The binder covers a largely helical surface of a DUF2059 domain-containing protein from Stenotrophomonas, where methionines lie among glutamines, aromatic rings and charged side chains. Every structure and binding outcome described here comes from computational prediction rather than measurement.

The target sequence: MSKARWLMLPALLVTSVASAAPVTAQEIRDLLPLTGFERMGNDAATSMLANVTLFQQIPAAQRACLATPIGEVLNEALVDRLVANLGNDGQQHLKRWQAFYSSQGGKRMVATQRQMMYGTALPAEFEGEPSELERKQVGEFMASGSYEALGAVLAELGEMPDGLPLRMSERIQSQCGVTIDPEEFS

The starting design, a 63-residue minibinder: MLTEEAQKVLDGLDPELKEEFEEALEEAQEKFGDNLFVIEVFLAMFAIFSGEDTDAAIRKAEQ

Each mutant makes replacements in the current lead, the best binder so far, and is compared with it.

Would F42I/D53A hurt the binder's grip on the target? Yes, it is predicted to weaken binding greatly. Binder Phe42 only grazes target Met142 and Tyr147, while the binder's loop residue Asp53 rests against target Gly128 and Glu129. The mutant has no reliable placement, so neither replacement can be singled out. The starting design remains the current lead.

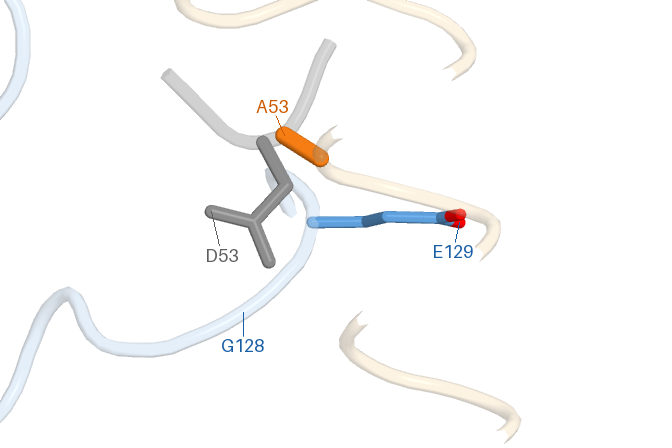
D53A, overlaid on the earlier pose near target Gly128 and Glu129, with the old side chain gray, the new one orange and target residues blue. Here and below, any dashes link polar atoms that lie close in one sampled model; some don't hold up in repeat predictions, and the text doesn't count them.

Is L43F/I48A/F49Y a good or bad idea for binding? A bad one: predicted binding drops sharply. On binder helix 3, positions 43 and 49 keep their partners, but Ala48 loses target Arg108 and Pro130, retaining only Met109 and Val138. Binder Val41 also loses target Gln113. Alanine plausibly underfills the space that isoleucine occupies, though the other replacements may contribute.

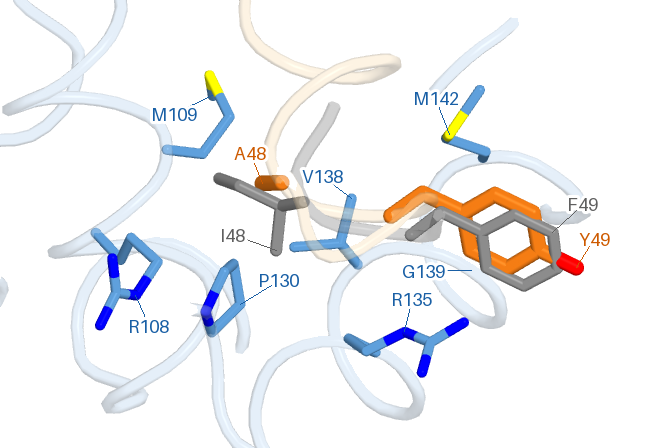
I48A and F49Y among target Arg108, Met109, Pro130, Arg135, Val138 and Met142.

Does F32S/E40L improve binding, or is it a liability? It is predicted to be a serious liability. Binder Phe32, on helix 2, lies across target Glu148, Gly151 and Ala152, and binder Glu40 meets target Met116 and Met117. No dependable complex emerges. Serine probably cannot cover the surface that the ring does, but its effect is not isolated.

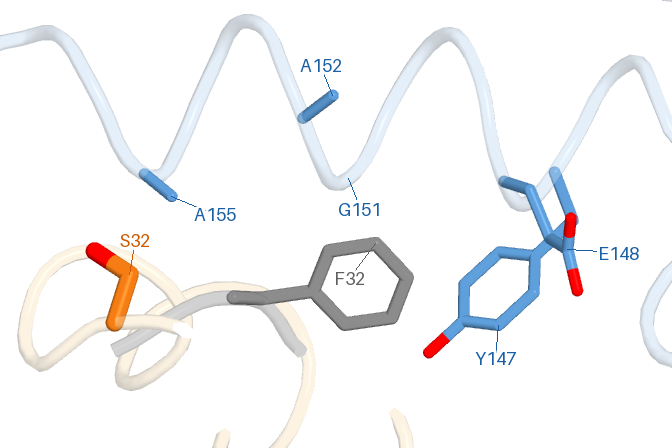
F32S, overlaid on the earlier pose beside target Glu148, Gly151 and Ala152.

Does E5H/I48V make the binder bind better? No, it is expected to bind far worse. Binder Glu5, on helix 1, touches target Met116 and Gly119. Valine shortens binder Ile48 where it fits between target Met109 and Val138, which may loosen the packing, although the mutant's position is too uncertain to confirm this.

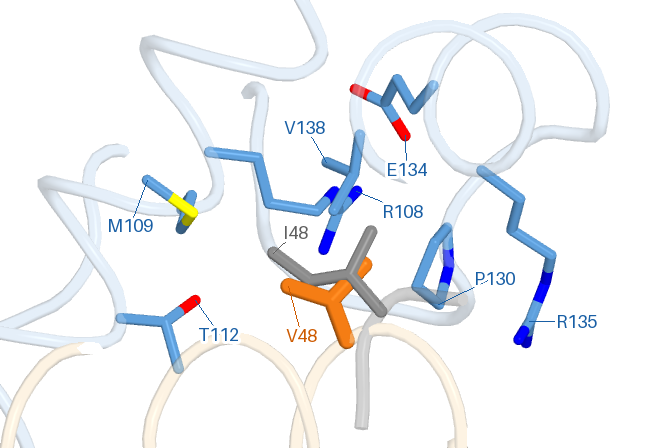
I48V surrounded by target Arg108, Met109, Pro130 and Val138.

Would V9M/S50W hurt the binder's grip? Yes, the modelled grip is much weaker. Binder Val9 sits against target Met116, and binder Ser50 just brushes target Arg135. Both replacements add bulk, so crowding is possible, but there is no trustworthy bound structure in which to check.

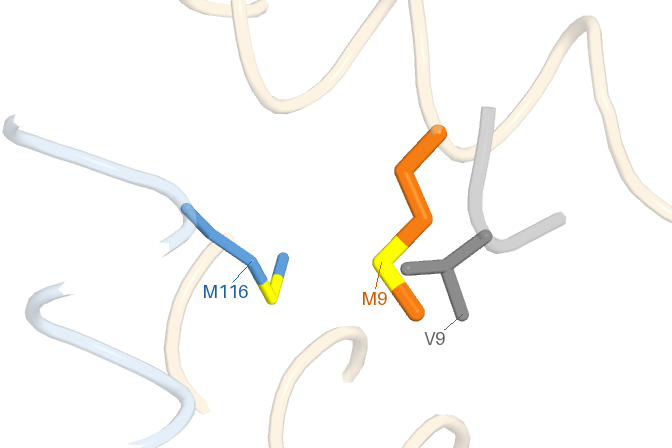
V9M next to target Met116.

Is F37I/A44G a good or bad idea? A bad one, with a large fall in computed binding. On helix 3, binder Phe37 contacts target Met40 and Met117, while binder Ala44 nestles against target Thr112 and Gln113. Glycine removes a packing methyl group and may destabilize the helix, and isoleucine changes the shape offered to the methionines. The new contacts are unresolved.

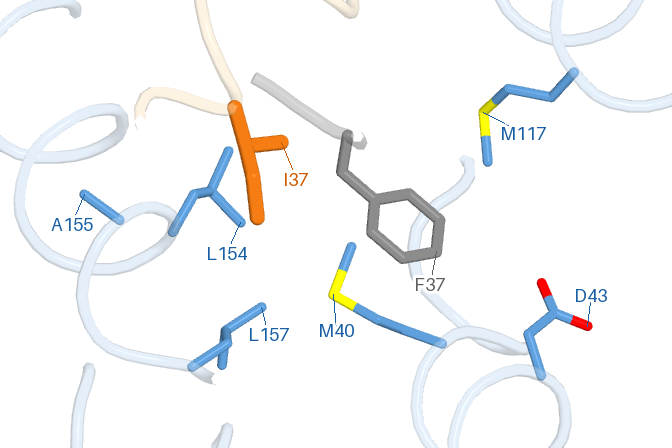
F37I, overlaid on the earlier pose near target Met40, Asp43 and Met117.

Does V9A/D55P help binding, or is it a liability? The prediction makes it a major liability. Binder Ala9 scarcely reaches target Met116, which valine contacts. On binder helix 4, Pro55 still touches target Leu122 but loses aspartate's hydrogen bond to Gln115. Binder Thr54 loses its own bond to that glutamine while gaining contact with target Thr112. Both thinner packing and lost hydrogen bonds could matter.

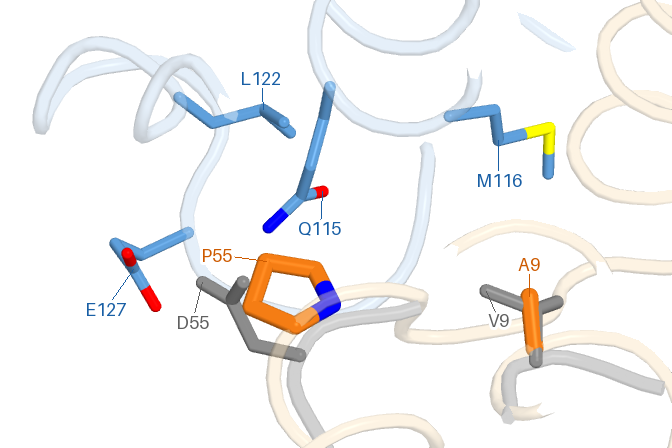
D55P and V9A with target Gln115, Met116 and Leu122.

Does A6E/L43K tighten binding? No, predicted binding is far poorer. Binder Ala6 and Leu43 both lean on target Met116. Placing charges around this nonpolar side chain probably costs favorable interactions with water, though the mutant cannot be placed with confidence.

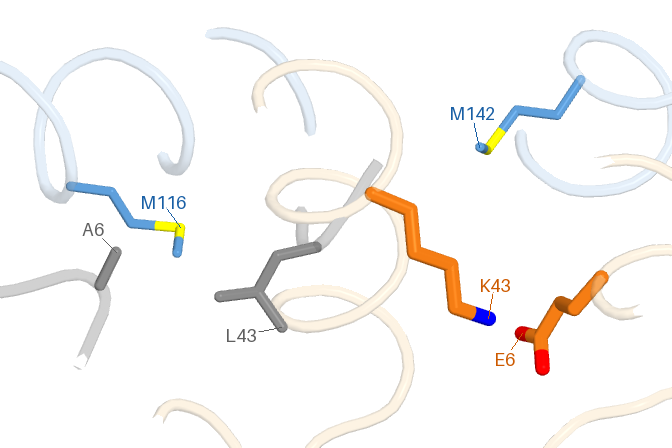
L43K and A6E with target Met116 and Met142.

Would F32G/L43I/I58V loosen the binder's hold? Yes, severely, according to the prediction. Glycine removes the binder ring lying over target Gly151, isoleucine alters the branching beside target Met116, and valine shortens the side chain against target Gln115. Lost packing is a reasonable inference, but no credible bound arrangement shows which change matters.

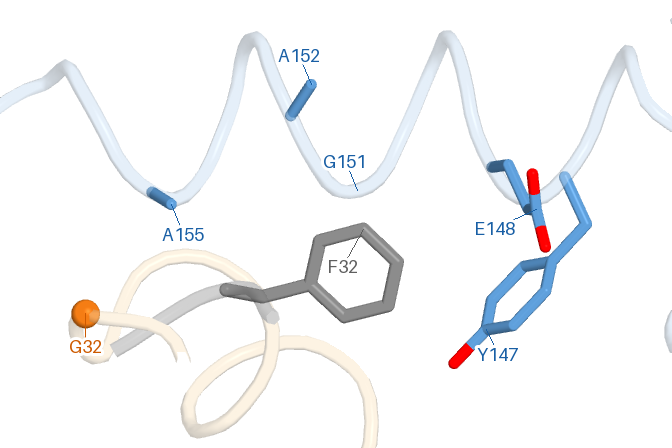
F32G, overlaid on the earlier pose beside target Glu148, Gly151 and Ala152.

Is E5M/I58L a good or bad idea for binding? A bad one: predicted affinity drops. Binder Met5 still touches target Met116 and Gly119, and binder Leu58 still touches target Gln115. These unchanged partners do not explain the decline.

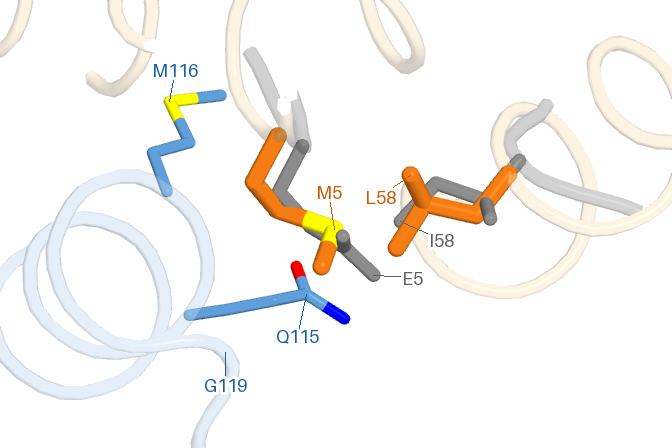
E5M and I58L with target Gln115, Met116 and Gly119.

Does D55L/I58Y improve binding, or is it a liability? It is a large liability in the model. Leucine's side chain cannot supply the hydrogen bond from binder Asp55 to target Gln115, and tyrosine brings a bulky ring to binder position 58, beside the same glutamine. Either might disturb helix 4's fit, but the mutant's contacts remain uncertain.

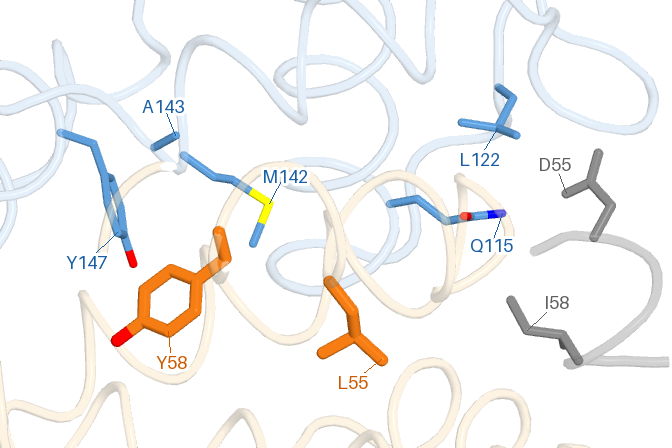
I58Y and D55L, overlaid on the earlier pose with target Gln115, Leu122, Met142 and Tyr147.

Does T3F/F49E make the binder bind better? Yes, predicted binding goes up. Binder Phe3 trades threonine's hydrogen bond to the target Met116 backbone for contact with Met117. Binder Glu49 keeps its backbone hydrogen bond to target Arg135 and its contact with Met142, but loses Gly139. A negative charge near that arginine may help, although no salt bridge appears.

Elsewhere, binder Ala6 gains a backbone-to-backbone hydrogen bond with target Met116, binder Asn35 reaches target Gly158, and binder Phe42 settles against target Met142, while binder Val41 leaves target Gln113. Neither replacement earns sole credit, and both enter the current lead.

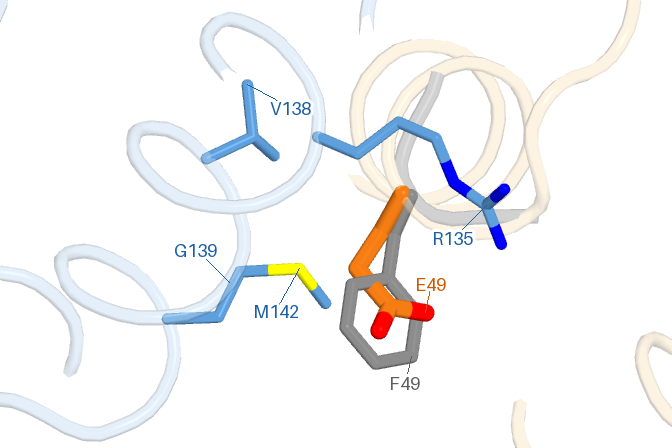
F49E beside target Arg135, Val138, Gly139 and Met142.

Would E40I/V41G hurt the binder's grip? No, it is predicted to improve it. Binder Ile40 meets target Met116 and Met117, as glutamate does, but with a nonpolar side chain that should suit them better. Binder Val41 touches target Leu154, whereas Gly41 only skims Met109, Gln113 and Tyr147.

Binder Phe37 gains contacts with the target's own Phe37 and Asp43, and the backbone of binder Val38 now hydrogen bonds to target Tyr147, though binder Asn35 loses target Gly158. Removing bulk may let helix 3 seat more closely. The pair is carried forward into the current lead.

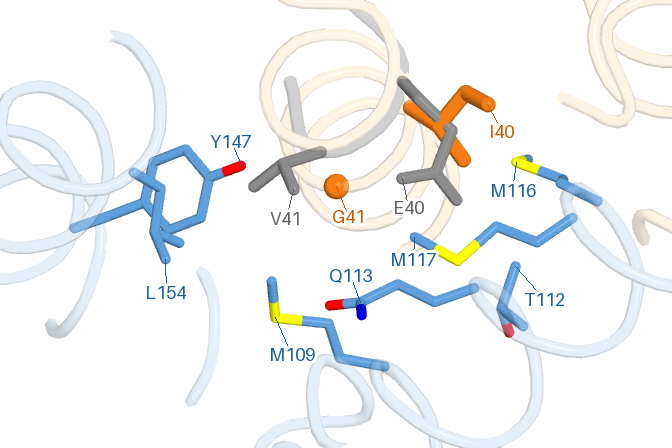
E40I and V41G among target Met109, Gln113, Met116, Met117, Tyr147 and Leu154.

Is V38K/D53P a good or bad idea? A bad one: expected binding falls steeply, and no convincing complex forms in the model. Binder Val38 fits against target Tyr147, Gly151 and Leu154, a mostly nonpolar patch probably ill suited to lysine. Proline could also distort the binder loop beside target Gly128 and Glu129. The current lead stands.

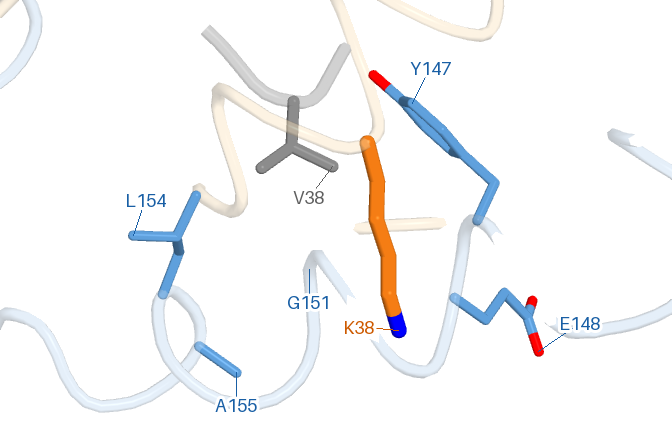
V38K facing target Tyr147, Gly151 and Leu154.

Does I40L/G41L improve binding, or is it a liability? It is a predicted liability and is not kept. Binder Leu40 retains target Met116 and Met117, and binder Leu41 presses against target Met109, Tyr147 and Leu150. However, binder Val38 loses its hydrogen bond to target Tyr147 and its packing with Tyr147 and Gly151. A larger residue at position 41 may make its own contacts at a neighbor's expense.

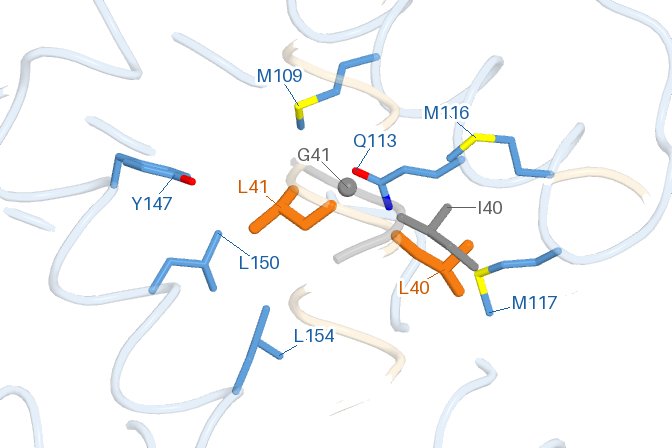
G41L and I40L among target Met109, Met116, Met117, Tyr147 and Leu150.

Does F3T/F37P/M45A make the binder bind better? Yes, computed binding rises, and all three replacements are kept. Binder Phe3 has no consistent partner in the current lead, and restoring threonine recovers the hydrogen bond to the target Met116 backbone while adding contact with Met117.

Binder Pro37 keeps target Phe37, Met40 and Met117 but loses Asp43, and binder Leu36 gains target Met117. Binder Ala45 retains target Met109 and Met142 while giving up Val138, Phe141 and Tyr147. Proline is often tolerated in a helix's first turn, and smaller side chains may ease helix 3's fit, but the three effects cannot be separated.

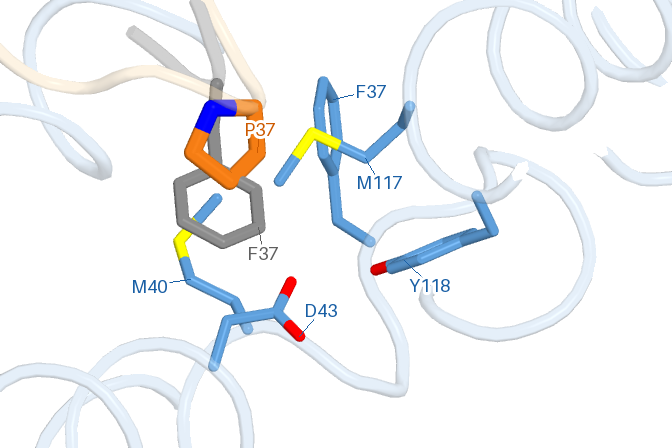
F37P near target Phe37, Met40, Asp43 and Met117.

This mutant is the best overall. It differs from the start by F37P/E40I/V41G/M45A/F49E and is predicted to bind far better, with a confidently modelled interface.

Its sequence: MLTEEAQKVLDGLDPELKEEFEEALEEAQEKFGDNLPVIIGFLAAFAIESGEDTDAAIRKAEQ

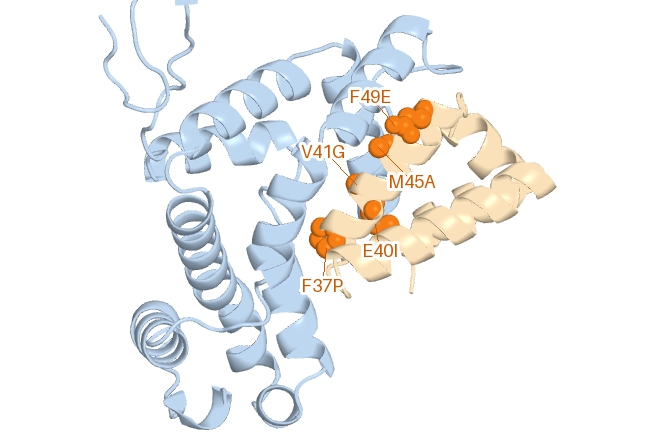
The whole final complex, with the target pale blue, the binder pale orange and side chains that differ from the start as orange spheres.

The predictions favor a binder whose helix 3 carries the interface with a close-fitting, mostly nonpolar face. Binder Pro37 and Ile40 meet target methionines, binder Val38 fits by target Tyr147, and binder Ile48 fills the space around target Met109 and Val138. Between them, binder positions 41, 44 and 45 are small, and position 49 accepts glutamate near target Arg135.

Around that helix, the favored design keeps binder Phe32 over target Gly151 and compact, nonpolar binder Ala6 and Val9 against target Met116. Polar side chains serve where they have partners: binder Thr3 with the target Met116 backbone, binder Thr54 and Asp55 with target Gln115, and binder Lys31 with target Glu148.

Since every replacement comes in a group, rules for single positions remain inferences. With that caution, the predictions argue against charges at binder positions 6, 38 and 43, bulk at 41, smaller side chains at 32 and 48, and losing the hydrogen bonds to target Gln115.